Q: The target is a DUF2605 domain-containing protein, with this sequence: MSKAKLLREILGPLLEDYRYWFERSRRFLQEETLEFISPEAQQALLERVLAAQAELQAAEALYQLSDNEVGVDPALMAKWHRLLMECAELGRRFRQIHPSSDSSDP

The starting minibinder is: SKVLDKAEILIFAVRGFLFKVYFEFVSGKMPIKKLRKIARKQFNKFLKQLKEAIKKVKKDKKGDDKEHNDFENFLKGLQKRIKKVMKLLDEDN

Computed backbone of the complex, before any changes:
């Protein structure tokens, strides 16, 4: 089994789904007001998501230009995963407080 | 919906474990036979959880709801990914 084959089967599909999850998080943080954190904390988190989306765009371009041979830095993917978990937890907490808004929250 | 929230938690747990399997593989620190054994045990547990989550998301869906369809697709995609990775790990005896 080669590193390239395992990379294609694990990282490629996971990389593609990051776009969905980050966009879901961005819309949530931009469109809702989270009363259980400070406005400054919410804005800082939104800025981290926007930065991650830019990082993802660059990484996707390199991945495609390399014909799926250049891998994304594992530390970067772990950072993205942790960031998305933070956003998802806030979305779930928001839905517990505001049940009528289920369809738009991460 | 509580069903989608539980599915979300599972989706991120499976994604996180797939990253861990990749990181362990490329590091080379763990013997491939040991990595295969550990990964197969956890993947089998995830496959059962994914099957149940798909059933619950389908049952929770009302009409042609986009969010439920997206989550169902993510769950099914992870099932396919796990099966392919397990097959690849077995090929490297």
């Amino acid at each position: 089994m080669s590193k390239a084959k395992l990379l294609r089967e694990i990282l490629g599909p996971l990389l593609e789904d990051y776009r969905y999850w980050f966009e879901r998080s961005r819309r949530f943080l931009q469109e809702e007001t989270l009363e259980f954190i400070s406005p400054e904390a919410q804005q800082a988190l939104l800025e981290r998501v926007l930065a991650a989306q830019a990082e993802l765009q660059a990484a996707e371009a390199l991945y495609q230009l390399s014909d799926n041979e250049v891998g994304v830095d594992p530390a970067l993917m772990a950072k993205w995963h942790r960031l998305l978990m933070e956003c998802a937890e806030l979305g779930r907490r928001f839905r517990q407080i505001h049940p009528s808004s289920d369809s738009s929250d991460p | 919906s509580k069903v989608l929230d539980k599915a979300e938690i599972l989706i991120f747990a499976v994604r996180g474990f797939l990253f861990k399997v990749y990181f362990e593989f490329v590091s080379g620190k763990m013997p491939i036979k040991k990595l295969r054994k550990i990964a197969r045990k956890q993947f089998n547990k995830f496959l059962k959880q994914l099957k149940e989550a798909i059933k619950k998301v389908k049952k929770d869906k009302k009409g042609d709801d986009k969010e439920h369809n997206d989550f169902e697709n993510f769950l099914k995609g992870l099932q396919k990914r796990i099966k392919k990775v397990m097959k690849l790990l077995d090929e490297d005896n």

A: All structures and outcomes here come from computation, and none is a measurement.

Q: Does the binder bind the target better with F23A?

A: No, it is predicted to bind worse. Position 23, in the binder's first helix, touches target Pro74 as either phenylalanine or alanine, but the smaller side chain presumably covers less of it. Elsewhere, binder Glu8 loses its salt bridge to target Arg24. The starting design remains the running best.

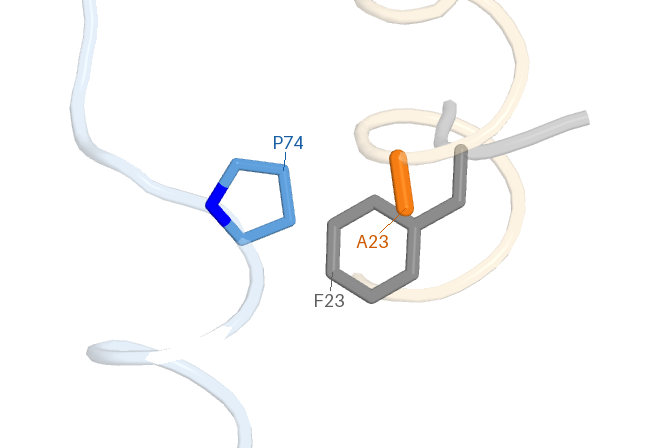
F23A is shown beside target Pro74, with the old side chain gray, the new one orange and the target's residues blue. The close-ups each come from a single predicted structure, whose polar contacts are dashed; the description keeps to bonds found in a majority of the models.

Q: Is the D5E mutant affinity-enhancing, affinity-reducing or neutral?

A: Strongly affinity-reducing, by prediction, so it is dropped. This first-helix acid keeps its salt bridge to target Arg95 but no longer rests against target Arg92, and binder Glu8 loses its bridges to target Arg24 and Arg92. Since the charge is unchanged, the extra length probably upsets the geometry of this charged cluster.

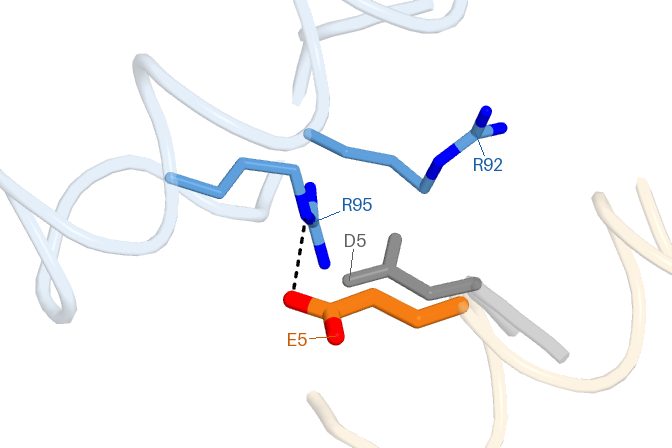
D5E is shown with target Arg92 and Arg95.

Q: What should I9A+F23E+L50F do to complex formation?

A: Complex formation is predicted to be disfavoured, and the running best stands. In the first helix, Ala9 loses the contact that Ile9 makes with target Arg92, while Glu23 sets a charge against the target's nonpolar Pro74. Position 50, in the second helix, has no steady target contact either way. Both first-helix mutations are plausible costs, but their effects cannot be separated.

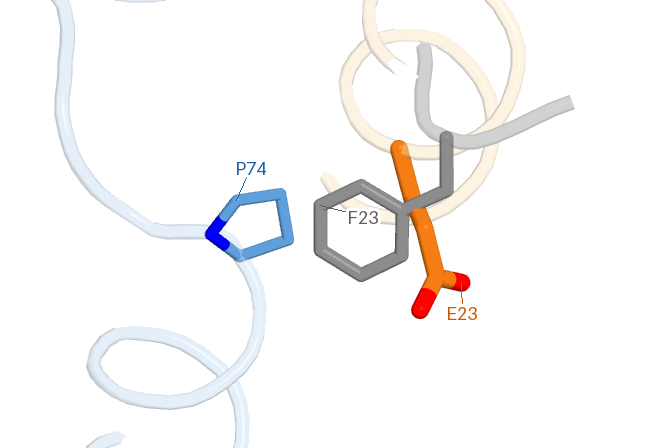
F23E is shown with target Pro74.

Q: What is the net effect on binding when the running best takes R81N?

A: A predicted net loss, so arginine stays. From the third helix, Arg81 touches target Pro13 and holds target Glu9 through a salt bridge and a hydrogen bond to its backbone. Asn81 keeps only the Pro13 contact, probably because it lacks both the reach and the charge.

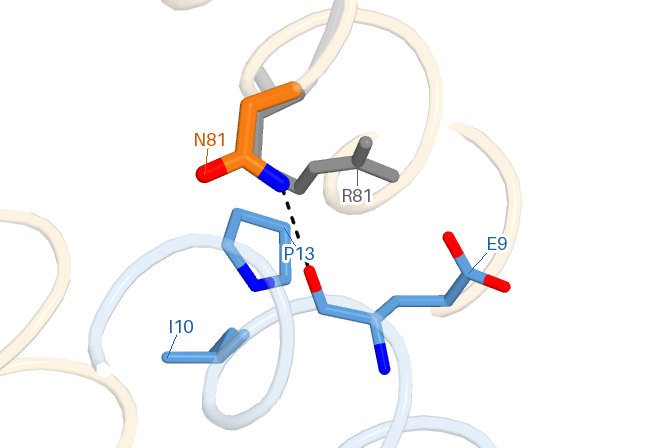
R81N is shown with target Glu9, Ile10 and Pro13.

Q: Is R15K+K84E+L88E deleterious to binding?

A: Yes, it is predicted to be deleterious and is set aside. In the first helix, Lys15 keeps the salt bridge to target Asp17 and meets target Tyr18, but loses arginine's packing and backbone hydrogen bond with target Leu14. In the third helix, Lys84's bridge to target Glu9 disappears, as does Leu88's packing against target Met1, Lys5, Leu6 and Glu9. Both new glutamates lie near that same Glu9, so repulsion is a likely contributor, though no mutation is isolated.

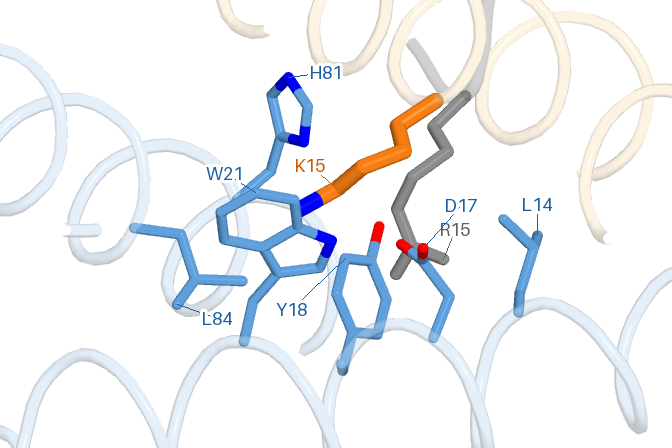
R15K is shown with target Leu14, Asp17, Tyr18, Trp21, His81 and Leu84.

Q: Does the binder bind better with F23A+D70I+D92L?

A: Yes, it is predicted to bind better, and this mutant becomes the running best. Ala23 still touches target Pro74. In the third helix, Ile70 gives up aspartate's hydrogen bond to target Tyr20 and only grazes that residue. In the closing loop, Leu92 trades aspartate's packing and backbone hydrogen bond with target Met1 for contact with target Ser2 and Lys3. Binder Tyr22 and Leu89 also gain contacts with target Met77 and Leu6, respectively. Since F23A alone does worse, replacing one or both acids with a nonpolar residue probably supplies the benefit.

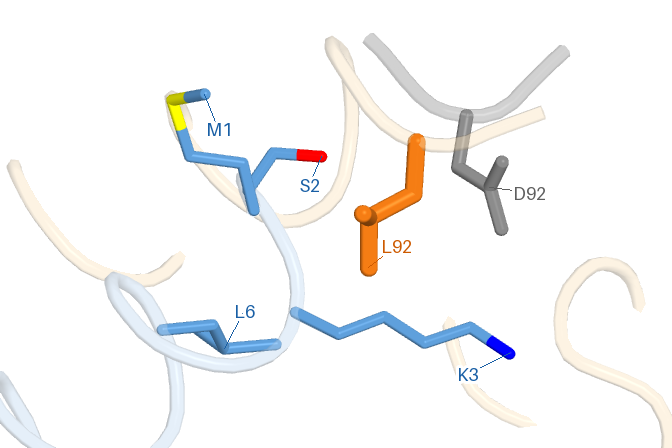
D92L is shown with target Met1, Ser2, Lys3 and Leu6.

Q: How would you classify K66R: affinity-enhancing, affinity-reducing or neutral?

A: Neutral in the prediction, and it is not kept. Neither lysine nor arginine makes steady target contact from this third-helix position, and the charge is conserved.

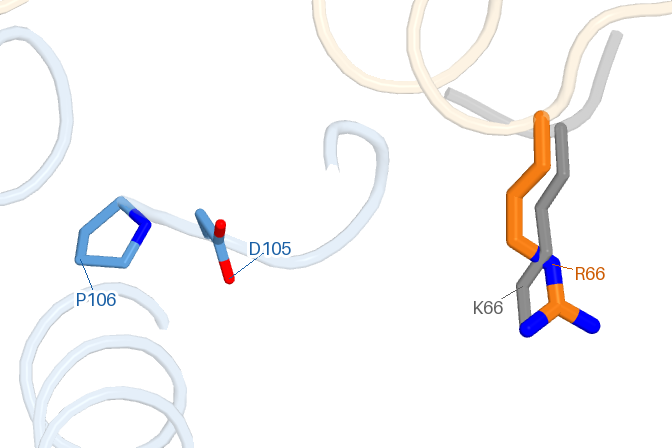
K66R is shown with target Asp105 and Pro106.

Q: What outcome is expected for complex formation with F12I?

A: It is predicted to leave complex formation essentially unaffected, so Phe12 stays. This first-helix ring lies against target Trp21, Leu84, Met85 and Ala88, whereas isoleucine reaches only Met85. Binder Val85 gains a contact with target Leu6, but the contacts do not really explain why the lost packing costs so little.

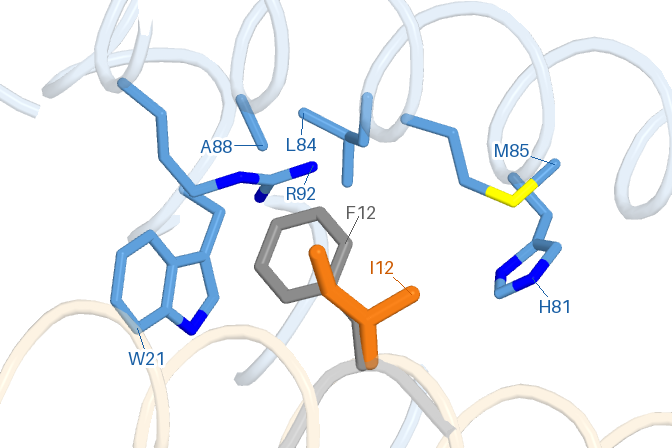
F12I is shown with target Trp21, His81, Leu84, Met85, Ala88 and Arg92.

Q: What is the net effect of altering the running best with I9L+F12W+L78F?

A: A large net loss in predicted binding, so none is carried forward. Leu9 loses isoleucine's contact with target Arg92. Trp12 keeps target Leu84, Met85 and Ala88 but exchanges Trp21 for His81. Position 78, in the third helix, only brushes target Asp17 before and after. Binder Asp5, Glu8 and Arg15 also lose packing, which suggests that the new shapes disturb how the first helix sits. No single mutation can be blamed.

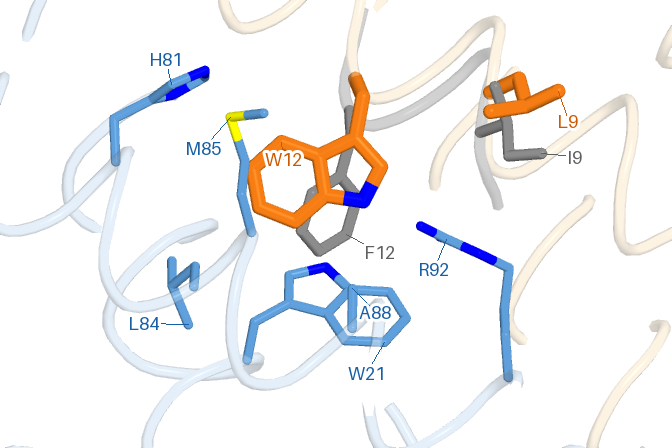
F12W and I9L are shown with target Trp21, His81, Leu84, Met85, Ala88 and Arg92.

Q: Is L88S deleterious to binding?

A: No, it is computed to be neutral, and Leu88 stays. Serine gives up leucine's contacts with target Lys5, Leu6 and Glu9 and instead hydrogen-bonds to that glutamate. The polar bond may offset the lost packing.

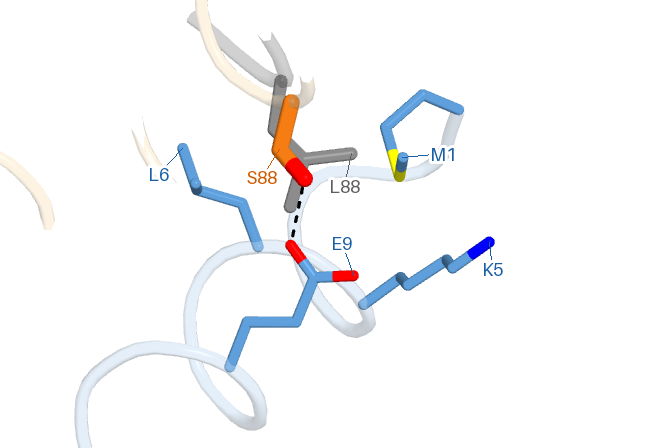
L88S is shown with target Met1, Lys5, Leu6 and Glu9.

Q: Does F19L make the binder bind better?

A: Yes, predicted binding improves, and F19L joins the running best. Before the mutation, first-helix Phe19 touches target Pro74, Met77 and Ala78. Leucine keeps Met77 and Ala78, while binder Tyr22 picks up Pro74. Farther away, binder Ile70 settles against target Tyr20, and other contacts come and go. A smaller nonpolar side chain may let its neighbours fit more comfortably.

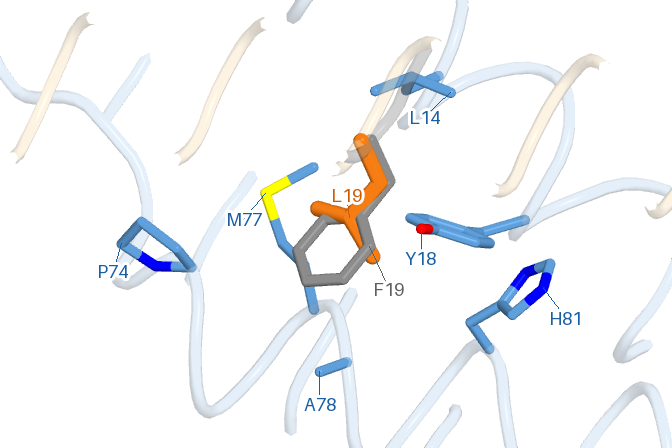
F19L is shown with target Leu14, Tyr18, Pro74, Met77, Ala78 and His81.

Q: Does R15Q count as affinity-enhancing, affinity-reducing or neutral?

A: Affinity-enhancing, as modelled, and it is carried forward. Arg15 lies against target Leu14, Asp17 and Trp21, with a salt bridge to Asp17. Glutamine still touches Leu14 and Asp17, and it hydrogen-bonds to Asp17 and Trp21. Binder Phe12 gains a backbone hydrogen bond with target His81, and binder Leu18 meets target Leu14. A shorter, uncharged polar side chain may suit this partly nonpolar site better.

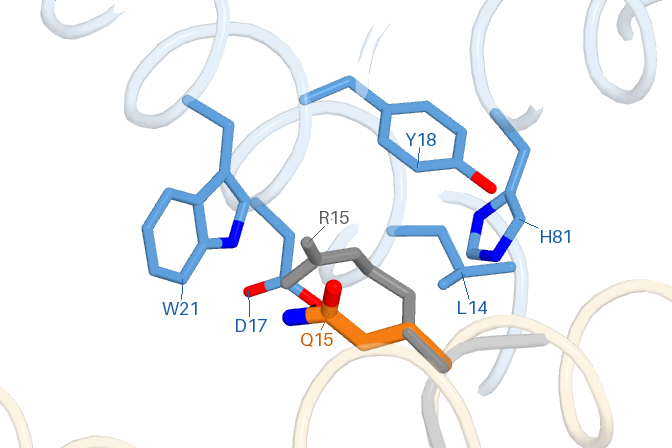
R15Q is shown with target Leu14, Asp17, Tyr18, Trp21 and His81.

Q: What is the prediction for complex formation with F25W?

A: It is expected to be about unchanged, so Phe25 stays. From the first helix, phenylalanine touches target Lys3, Leu6 and Leu7. Tryptophan keeps Lys3 and Leu6, and binder Lys84 loses its bridge to target Glu9. Either ring seems to serve, with no reward for extra bulk.

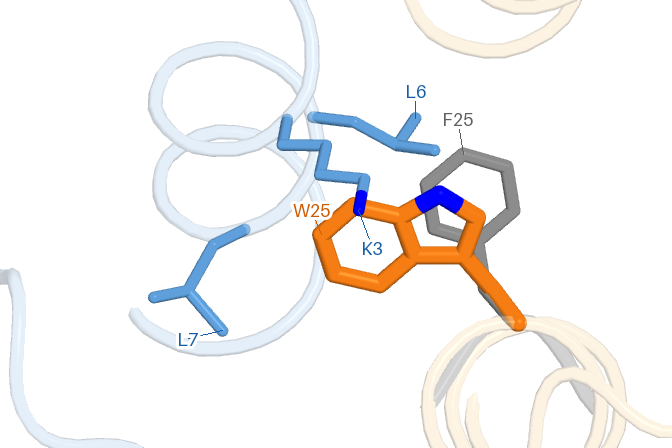
F25W is shown with target Lys3, Leu6 and Leu7.

Q: What net effect does K2E+Q15T+F74L have on binding?

A: No net effect is predicted, and the running best is unchanged. Position 2, in the first helix, has no steady target contact in either form. Thr15 lacks glutamine's hydrogen bonds and touches target Tyr18 and His81 instead. In the third helix, Phe74 spans target Asp17, Tyr20 and Trp21, while leucine keeps only Trp21. The glutamine's particular bonds thus appear dispensable, although opposing effects could be cancelling.

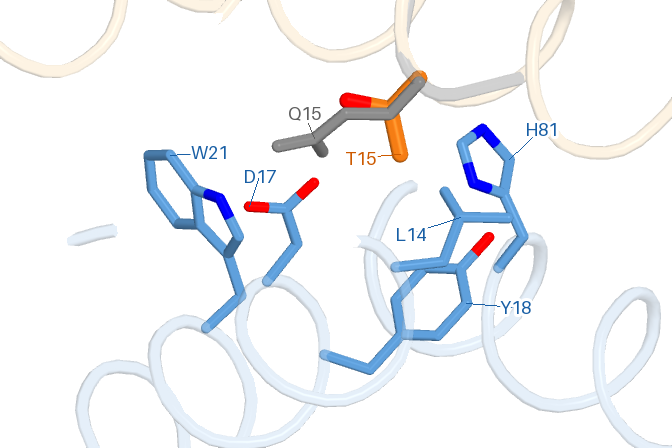
Q15T is shown with target Leu14, Asp17, Tyr18, Trp21 and His81.

Q: Is L89M deleterious to binding of the target?

A: No, it is predicted to be neutral, and Leu89 stays. Both side chains reach target Leu6 from the third helix, as suits nonpolar residues of similar size.

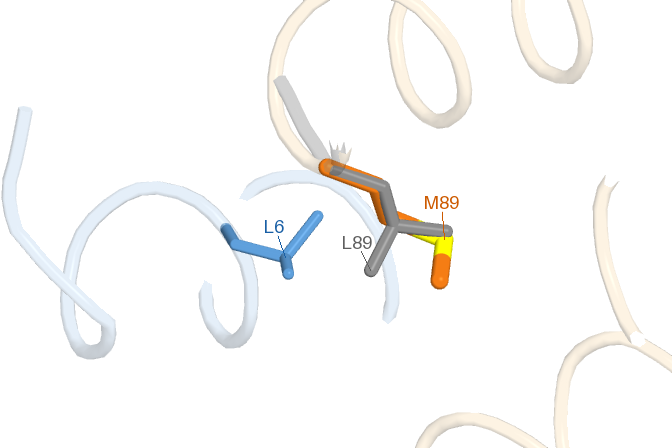
L89M is shown with target Leu6.

Q: Does the binder bind better with L92V?

A: No, predicted binding is about the same, so Leu92 stays. Leucine rests against target Lys3, while the shorter valine only skims target Lys3 and Leu6. Close packing from this loop position appears to matter little.

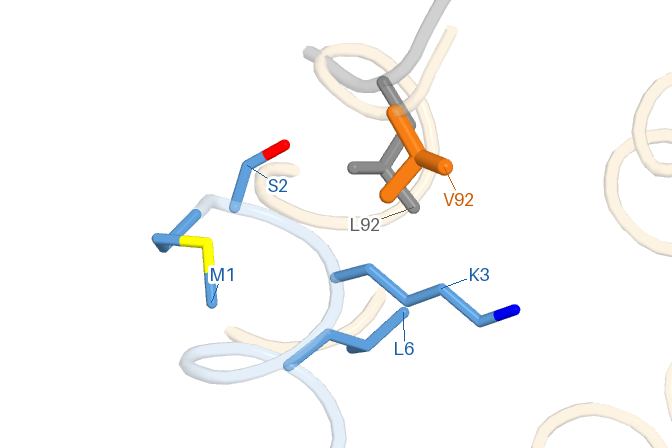
L92V is shown with target Met1, Ser2, Lys3 and Leu6.

Q: Which design is best overall?

A: The one carrying R15Q+F19L+F23A+D70I+D92L. It is predicted to bind far better than the start, and its interface is modelled with confidence. Its sequence is: SKVLDKAEILIFAVQGFLLKVYAEFVSGKMPIKKLRKIARKQFNKFLKQLKEAIKKVKKDKKGDDKEHNIFENFLKGLQKRIKKVMKLLDELN

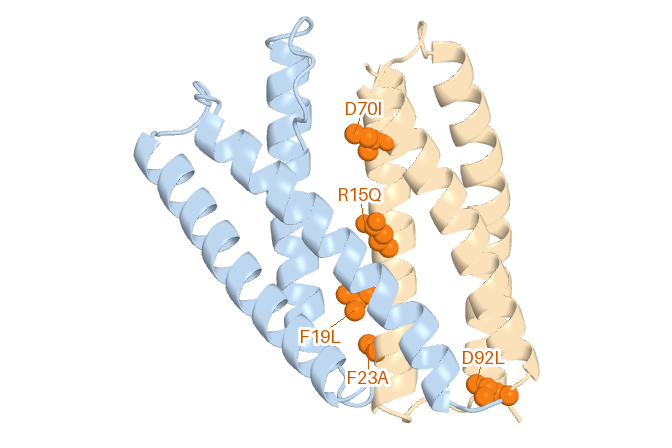
The whole final complex is shown with the target pale blue, the binder pale orange and the side chains that differ from the start as orange spheres.

Q: What does this target want from a binder?

A: The predictions favour a largely nonpolar face on the binder's first and third helices, bordered by matching charges. On the first helix, Phe12 covers the target patch around Trp21 and Met85, leucine beats phenylalanine at position 19 beside target Met77 and Ala78, and Tyr22 and Phe25 cover the region around target Leu6, Leu7 and Ile10. Position 15, facing target Asp17, does well with an uncharged polar residue such as glutamine. On the third helix, Phe71 and Phe74 meet target Trp21, while Val85, Leu88 and Leu89 line the target's N-terminal stretch. Nonpolar residues at binder positions 70 and 92 are favoured, though only on evidence from a combined mutant.

At the edges, the predictions favour Asp5 and Glu8 facing target Arg92 and Arg95, Glu67 facing target Arg24, and Arg81 and Lys84 near target Asp17 and Glu9. They tolerate isoleucine at binder position 12, tryptophan at 25, serine at 88, methionine at 89 and valine at 92. They argue against lengthening Asp5, replacing Arg81 with asparagine, or making F23A alone in the starting design. Less certainly, because those mutations come in groups, they also disfavour acids beside target Glu9 and replacing binder Ile9, especially along with added bulk at positions 12 and 78.